The target is a bacterial maleylpyruvate isomerase.

Target sequence: MSTLYSYFRSSAAYRVRIALNLKGLAYETVPVHLVRDGGEQRKPAYRALNVNGLVPTFVEDGVNLHQSLAIIEYLEEIHPTPALLPADPVARAQVRALALDIAADIHPIDNLRVLRYLKHDLGVTDAQKDAWYVHWVMEGFTSLEARLAAQSSPGRFTFGDTPTLADCCLVPQVYNANRFRVDMTPFPRIAAVTAHCLTLDAFRRAAPEAQPDAE

Starting nanobody, numbered sequentially along the chain: QLQLVESGGGLVQAGGSLRLSCTASGFTLFMGWFRQGPGKEREFVASILTLFGFTYYADSVKGRFTISRDNAKNTLYLQMNSLKSEDTAVYYCAASNAADDYSPEREDFFDYWGKGTRVTVSS

All structures and outcomes here are computed predictions, not measurements, and real binding may differ.

## Candidate 1

L29I alters the binder's first binding loop (CDR1), and F52L and F54S its second (CDR2). Leu29 rests on target Leu198. Phe52 nestles among target Val171, Val174, Tyr175, Thr194 and Leu198, while Phe54 covers target Val174, Asn178, Met184, Ala191 and Thr194.

With these substitutions, predicted binding weakens sharply, and no reliable pose emerges. Removing both rings probably leaves too much nonpolar surface uncovered, though no one substitution can be blamed. The starting design remains the template, the best design so far.

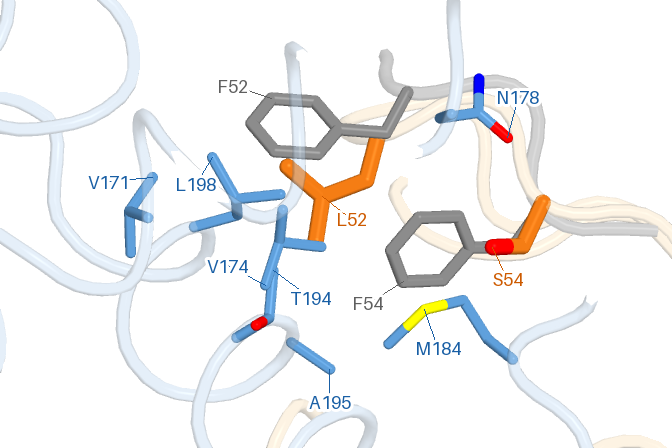
F52L and F54S overlaid on the template's pose near target Val174, Met184 and Leu198, with old side chains gray, new ones orange and target residues blue. Each close-up shows one of several predicted models, with close polar atoms joined by dashes; the text counts only contacts that most of the models share.

## Candidate 2

N97T changes a residue in the binder's third loop (CDR3) that only grazes target Thr199.

The predicted effect on affinity is beneficial. Thr97 touches Thr199 just as lightly, but binder Leu29 gains contact with target Ala195. The branched threonine may help indirectly by steadying the loops. N97T enters the template.

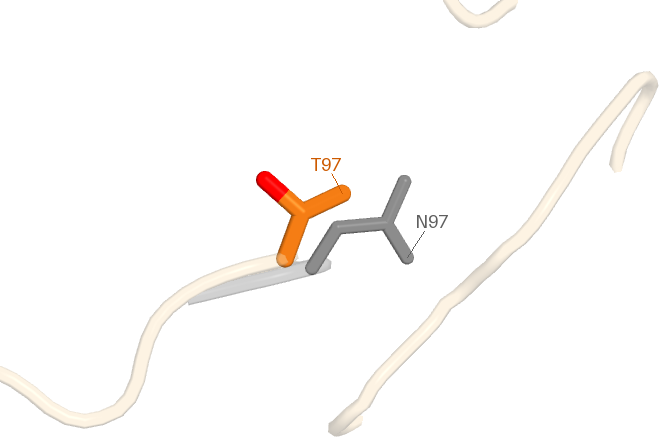
N97T, with no target residue near enough to be drawn.

## Candidate 3

F52L and F54I replace the CDR2 rings that meet around target Val174. D100E lengthens a CDR3 acid that skims target Arg156 and His196.

For this variant, the modelled strength of binding shrinks. Glu100 forms a salt bridge with target Arg156, but Leu52 loses target Val171 and Thr194, and Ile54 holds only target Met184. The lost packing seems to outweigh the charge pair, and the template stands.

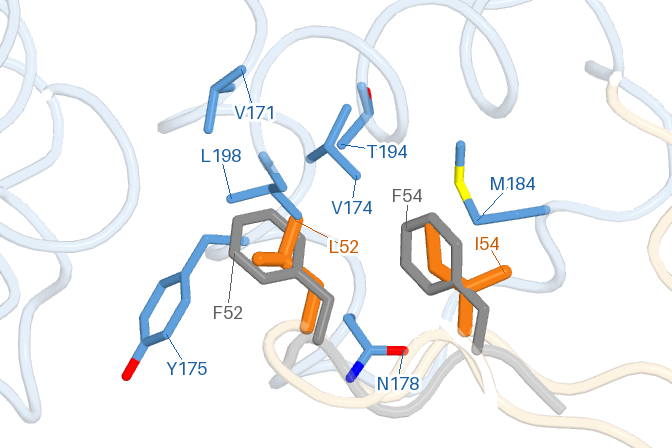
F52L and F54I beside target Val171, Val174, Met184 and Thr194.

## Candidate 4

F52M puts a flexible chain in place of the ring reaching target Val171. Y56L, at the edge of CDR2, changes the contact with target Thr185. Y102A removes a CDR3 ring lying across target Ala191, Ala192 and Ala195.

With all three, computed binding is much weaker, and the binder cannot be placed with confidence. Alanine probably cannot cover the target's small side chains as a ring does, though the other substitutions may contribute. None is kept.

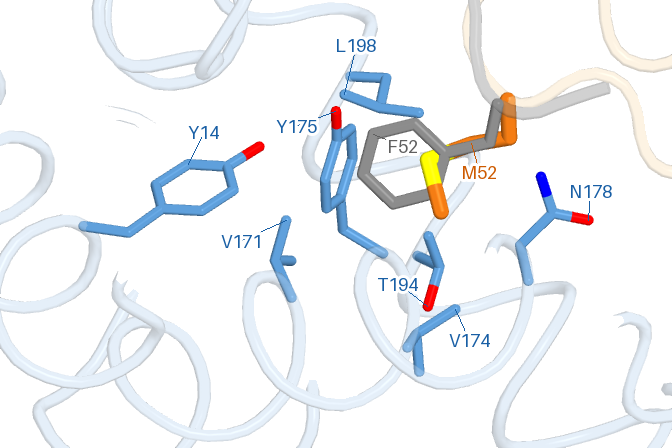
F52M overlaid on the template's pose among target Val171, Val174, Tyr175 and Leu198.

## Candidate 5

L29I reshapes a side chain that touches target Ala195, Leu198 and Thr199. F30N and Y102H put more polar groups in place of binder rings that also meet Ala195.

The expected effect on affinity is strongly detrimental, with no dependable pose. Polar groups may be poor partners for an alanine-rich stretch of helix, whose methyl groups offer no hydrogen bonds. The template is unchanged.

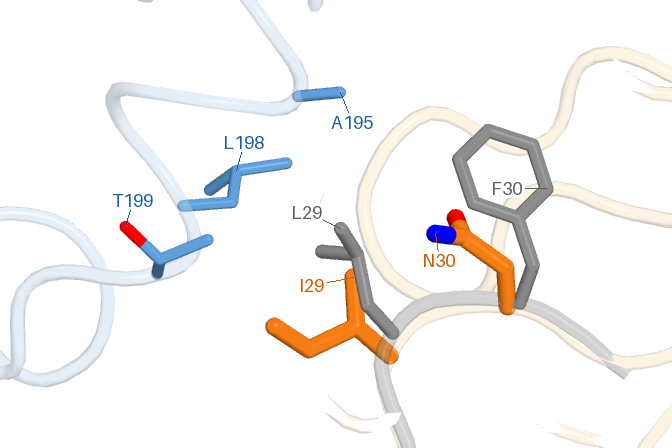
L29I and F30N overlaid on the template's pose beside target Ala195, Leu198 and Thr199.

## Candidate 6

F27L and L29V shorten CDR1 residues that lie against target Arg204 and around target Leu198, respectively. F54G deletes the side chain covering target Val174, Asn178, Met184 and Ala191.

For this variant, predicted binding strength falls steeply, and its placement is uncertain. Trimming both loops probably costs too much packing, and glycine may also loosen CDR2. All three are dropped.

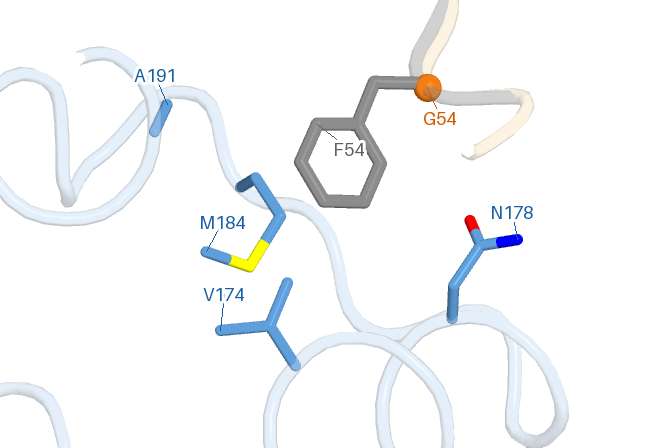
F54G overlaid on the template's pose near target Val174, Asn178, Met184 and Ala191.

## Candidate 7

F52L shrinks the residue wedged between the target helices carrying Val171 and Thr194. Y102F removes the hydroxyl from the ring on target Ala191, Ala192 and Ala195.

With this pair, modelled binding weakens greatly. Phe102 keeps the alanine contacts, but Leu52 packs against only target Tyr175 and Leu198. Binder Leu29 also loses target Thr199, and binder Phe30 loses target Ala195. Looser packing across CDR1 and CDR2 is the likely cause, and the template stays.

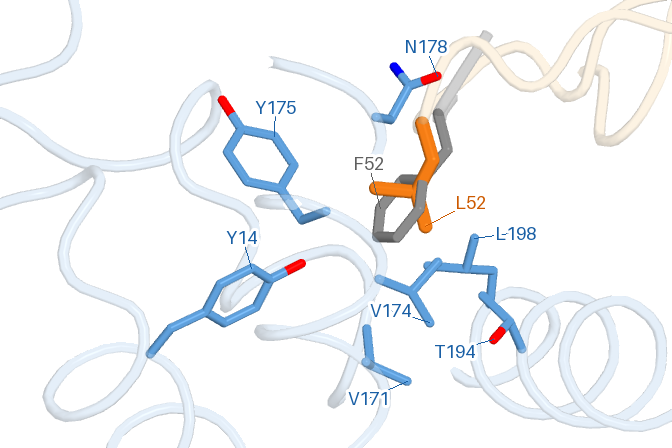
F52L among target Val171, Val174, Tyr175, Thr194 and Leu198.

## Candidate 8

L29N and F54S make polar the binder side chains resting on target Leu198 and Met184, respectively. D100L removes the negative charge near target Arg156.

The computed effect on affinity is severely detrimental, and no trustworthy pose remains. Each substitution plausibly mismatches its surroundings, with polar groups facing nonpolar surface and a hydrocarbon facing a charge. None carries forward.

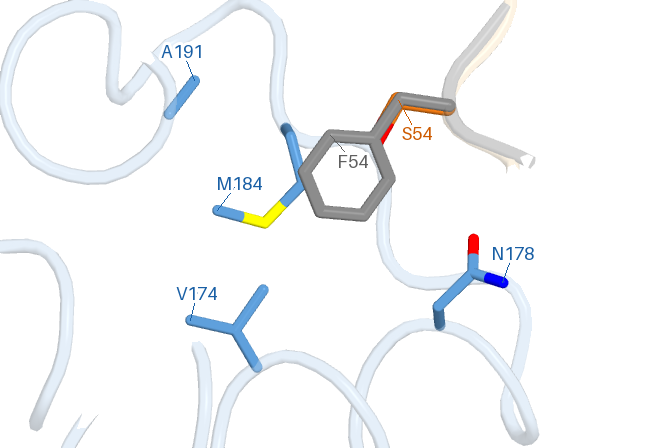
F54S overlaid on the template's pose near target Val174, Asn178, Met184 and Ala191.

## Candidate 9

F52L comes alone, replacing the ring in the pocket formed by target Val171, Val174, Tyr175, Thr194 and Leu198.

For the F52L variant, the expected strength of binding shrinks. Leu52 keeps target Tyr175 and Leu198, along with this position's backbone hydrogen bond to target Asn178, but loses the rest of the pocket. Binder Leu29 also slips off target Thr199. Hydrophobicity alone appears insufficient here, as leucine lacks the ring's reach and broad face. Phe52 stays.

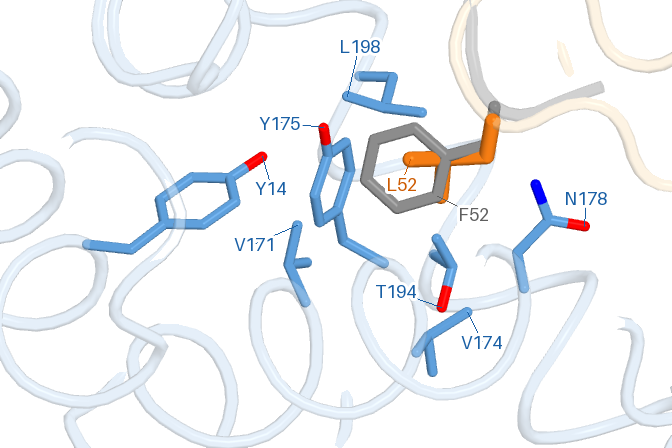
F52L beside target Val171, Val174, Tyr175, Asn178, Thr194 and Leu198.

## Candidate 10

F27E swaps the ring against target Arg204 for an acid. F52V shortens the pocket residue, and Y56L replaces the ring on target Thr185.

With these substitutions, predicted binding drops far below the template's, and the pose is unresolved. Valine is smaller even than leucine and probably underfills the pocket. Any attraction between binder Glu27 and target Arg204 seems unable to compensate, and the set is discarded.

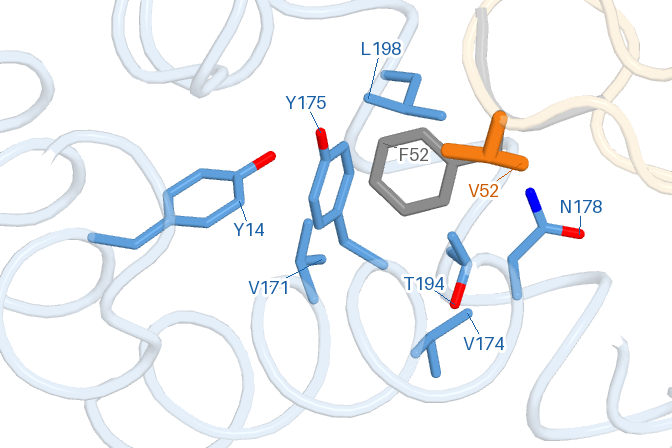
F52V overlaid on the template's pose among target Val171, Val174, Tyr175 and Leu198.

## Candidate 11

F52I, F54V and Y102M replace the binder's rings in the pocket, on target Met184 and over the target's alanine patch, respectively. All the replacements are nonpolar.

The modelled effect on affinity is heavily detrimental, leaving no convincing pose. This suggests that size and shape matter beyond hydrophobicity, although the contributions cannot be separated. The template holds.

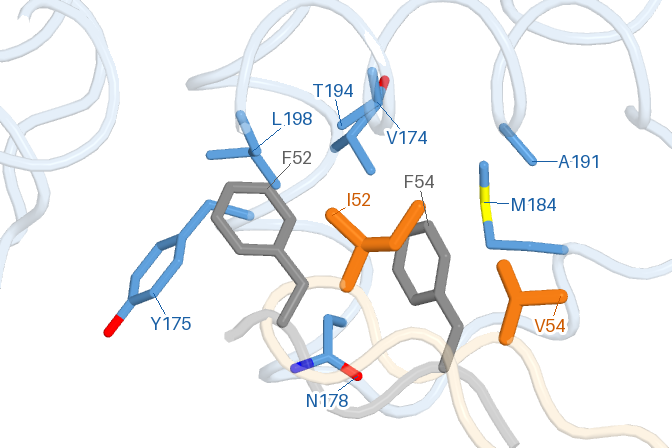
F52I and F54V near target Val174, Tyr175, Met184 and Leu198.

## Candidate 12

F54I replaces the ring on target Val174, Asn178, Met184 and Ala191. In CDR3, S96T changes a residue with no consistent target contact, and T97N restores the asparagine near target Thr199.

For this variant, predicted binding strength persists at about the same level. Ile54 retains target Asn178 and Met184. Binder Leu29 loses target Ala195 and Thr199, and binder Phe52 loses its hydrogen bond to target Asn178. Position 54 thus appears able to do without a ring, but the template is not replaced.

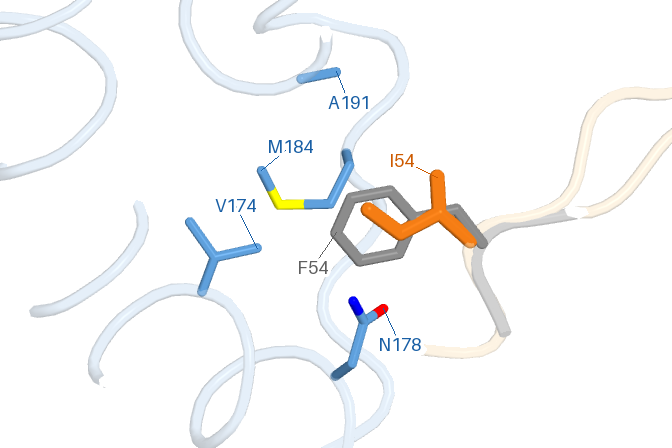
F54I beside target Val174, Asn178, Met184 and Ala191.

## Candidate 13

G53F adds bulk where CDR2 brushes target Asn178, and Y56R introduces a charge at the contact with target Thr185. A99S adds a hydroxyl to a CDR3 residue set against target Ala195 and His196.

With this trio, computed binding weakens drastically, and no clear pose is found. The CDR2 turn may need glycine's flexibility, or the more polar residues may disrupt packing. None is retained.

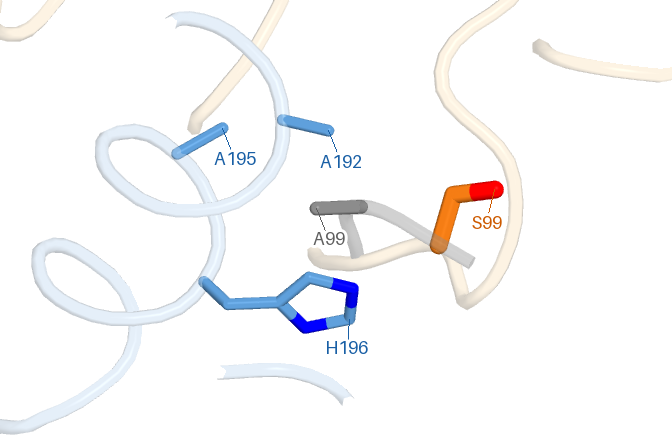
A99S overlaid on the template's pose near target Ala192, Ala195 and His196.

## Candidate 14

D100E alone adds a methylene to the binder acid that just reaches target Arg156 and His196.

No appreciable effect on affinity is expected. Glu100 makes a salt bridge with Arg156, while binder Leu29 loses target Thr199. The two may offset each other, or the bridge may earn little because water competes for both charges. The template keeps Asp100.

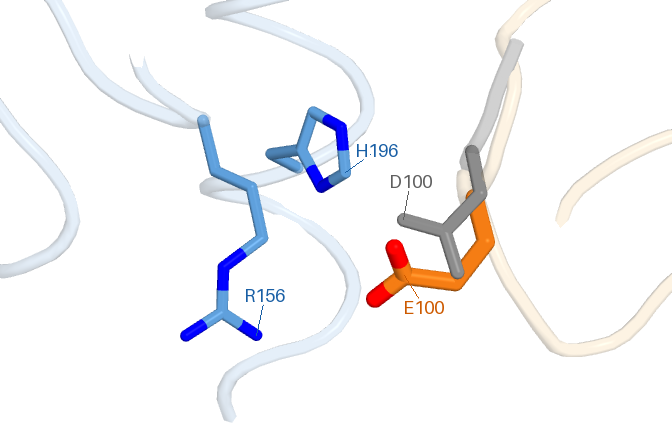
D100E beside target Arg156 and His196.

## Candidate 15

F52L and F54I together replace the pocket ring and its neighbour, which spans target Val174, Asn178, Met184 and Ala191.

For this pair, the computed strength of binding declines. Leu52 misses target Val171 and Thr194, Ile54 touches only target Met184, and binder Leu29 loses target Thr199. Since F52L alone is also unfavorable, an underfilled pocket is the simplest explanation. Neither is adopted here.

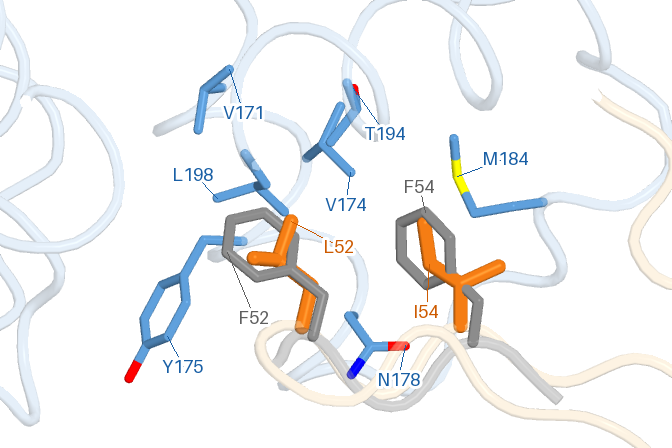
F52L and F54I among target Val171, Val174, Met184, Thr194 and Leu198.

## Candidate 16

Y102F alone takes the hydroxyl off the CDR3 ring covering target Ala191, Ala192 and Ala195.

With Y102F, predicted binding holds steady. Phe102 covers the same alanines, although binder Phe30 loses target Ala195. The ring seems to do the work here, with little help from the hydroxyl. The template is left as it is.

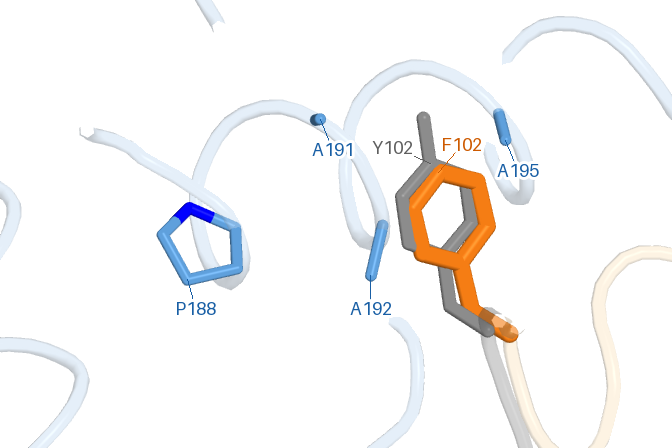
Y102F beside target Pro188, Ala191, Ala192 and Ala195.

## Candidate 17

A98S changes a CDR3 residue that has no lasting contact with the target. It accompanies Y102F on the alanine patch.

The modelled effect on affinity is beneficial. Ser98 gains no steady contact, Phe102 keeps the alanines, and binder Phe30 again loses target Ala195. Because Y102F alone is neutral, the gain points to A98S, at least alongside Phe102. The contacts do not explain it, though serine might favor a useful loop shape. Both join the template.

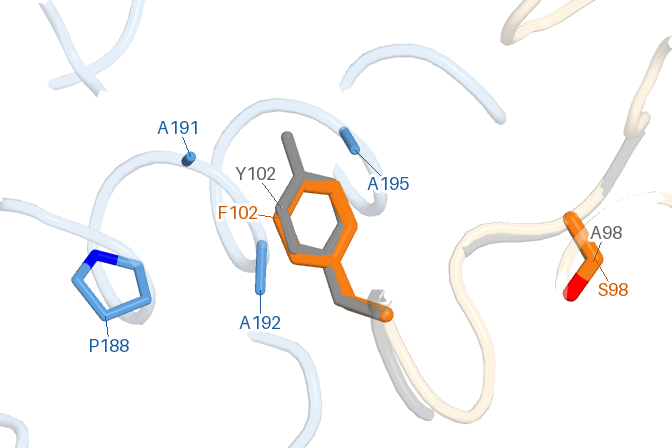
Y102F and A98S, with target Pro188, Ala191, Ala192 and Ala195.

## Candidate 18

F54I replaces a ring now touching target Val174, Asn178, Met184, Ala191 and Thr194. D100E extends the acid near target Arg156 and His196, and D108S removes a CDR3 charge with no stable target contact.

For this variant, the predicted strength of binding grows. Ile54 keeps only target Asn178 and Met184, Glu100 forms the salt bridge with target Arg156, and Ser108 stays out of steady contact. The bridge and the removed charge may both help, but D100E alone is neutral on the earlier template and D108S is never isolated. All three are kept.

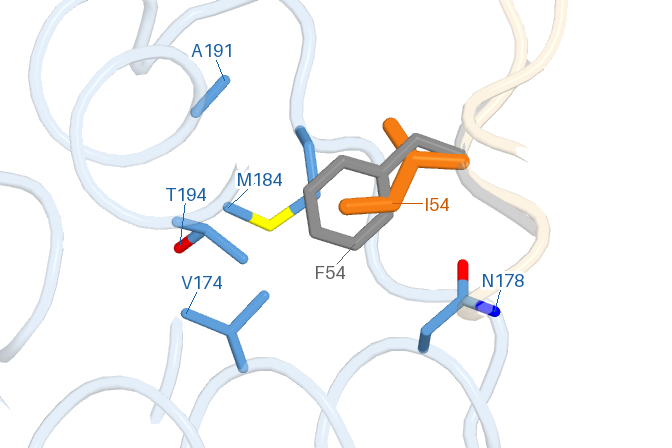
F54I near target Val174, Asn178, Met184, Ala191 and Thr194.

## What the predictions favor

Candidate 18 is the best design overall, with predicted binding far better than the starting nanobody's. It carries F54I, N97T, A98S, D100E, Y102F and D108S.

Final sequence: QLQLVESGGGLVQAGGSLRLSCTASGFTLFMGWFRQGPGKEREFVASILTLFGITYYADSVKGRFTISRDNAKNTLYLQMNSLKSEDTAVYYCAASTSAEDFSPERESFFDYWGKGTRVTVSS

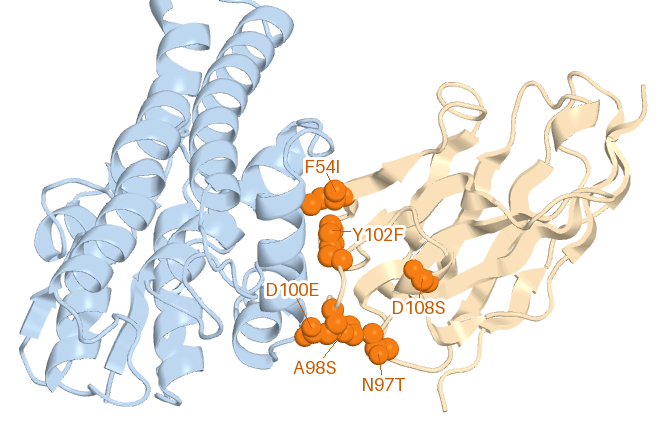
The final complex, with the target pale blue, the binder pale orange and side chains that differ from the start as orange spheres.

The predictions favor a largely nonpolar binder face laid across the target's helices. The clearest preference is for phenylalanine at binder position 52, filling the pocket between target Val171, Val174, Tyr175, Thr194 and Leu198, with a backbone hydrogen bond to target Asn178. Every candidate that replaces it fares worse. Binder position 102 suits a ring, either tyrosine or phenylalanine, over the alanine patch. Position 54 accepts phenylalanine or isoleucine against target Met184.

Around this core, the best design keeps Leu29, Leu49 and Leu51 on target Leu198, Phe27 on target Arg204, and Tyr56 on target Thr185. Its small Ala99 fits against target Ala195 and His196, with a backbone hydrogen bond to the latter. None of these is varied alone, so their individual worth is less certain. An acid at binder position 100 complements target Arg156, and small polar residues at 97 and 98 appear to help indirectly.

The predictions argue against shrinking Phe52, removing several rings at once, or putting polar or tiny side chains where large nonpolar ones pack. Combinations also need their own check: Y102F is neutral alone and part of a gain with A98S, yet deepens the predicted loss from F52L.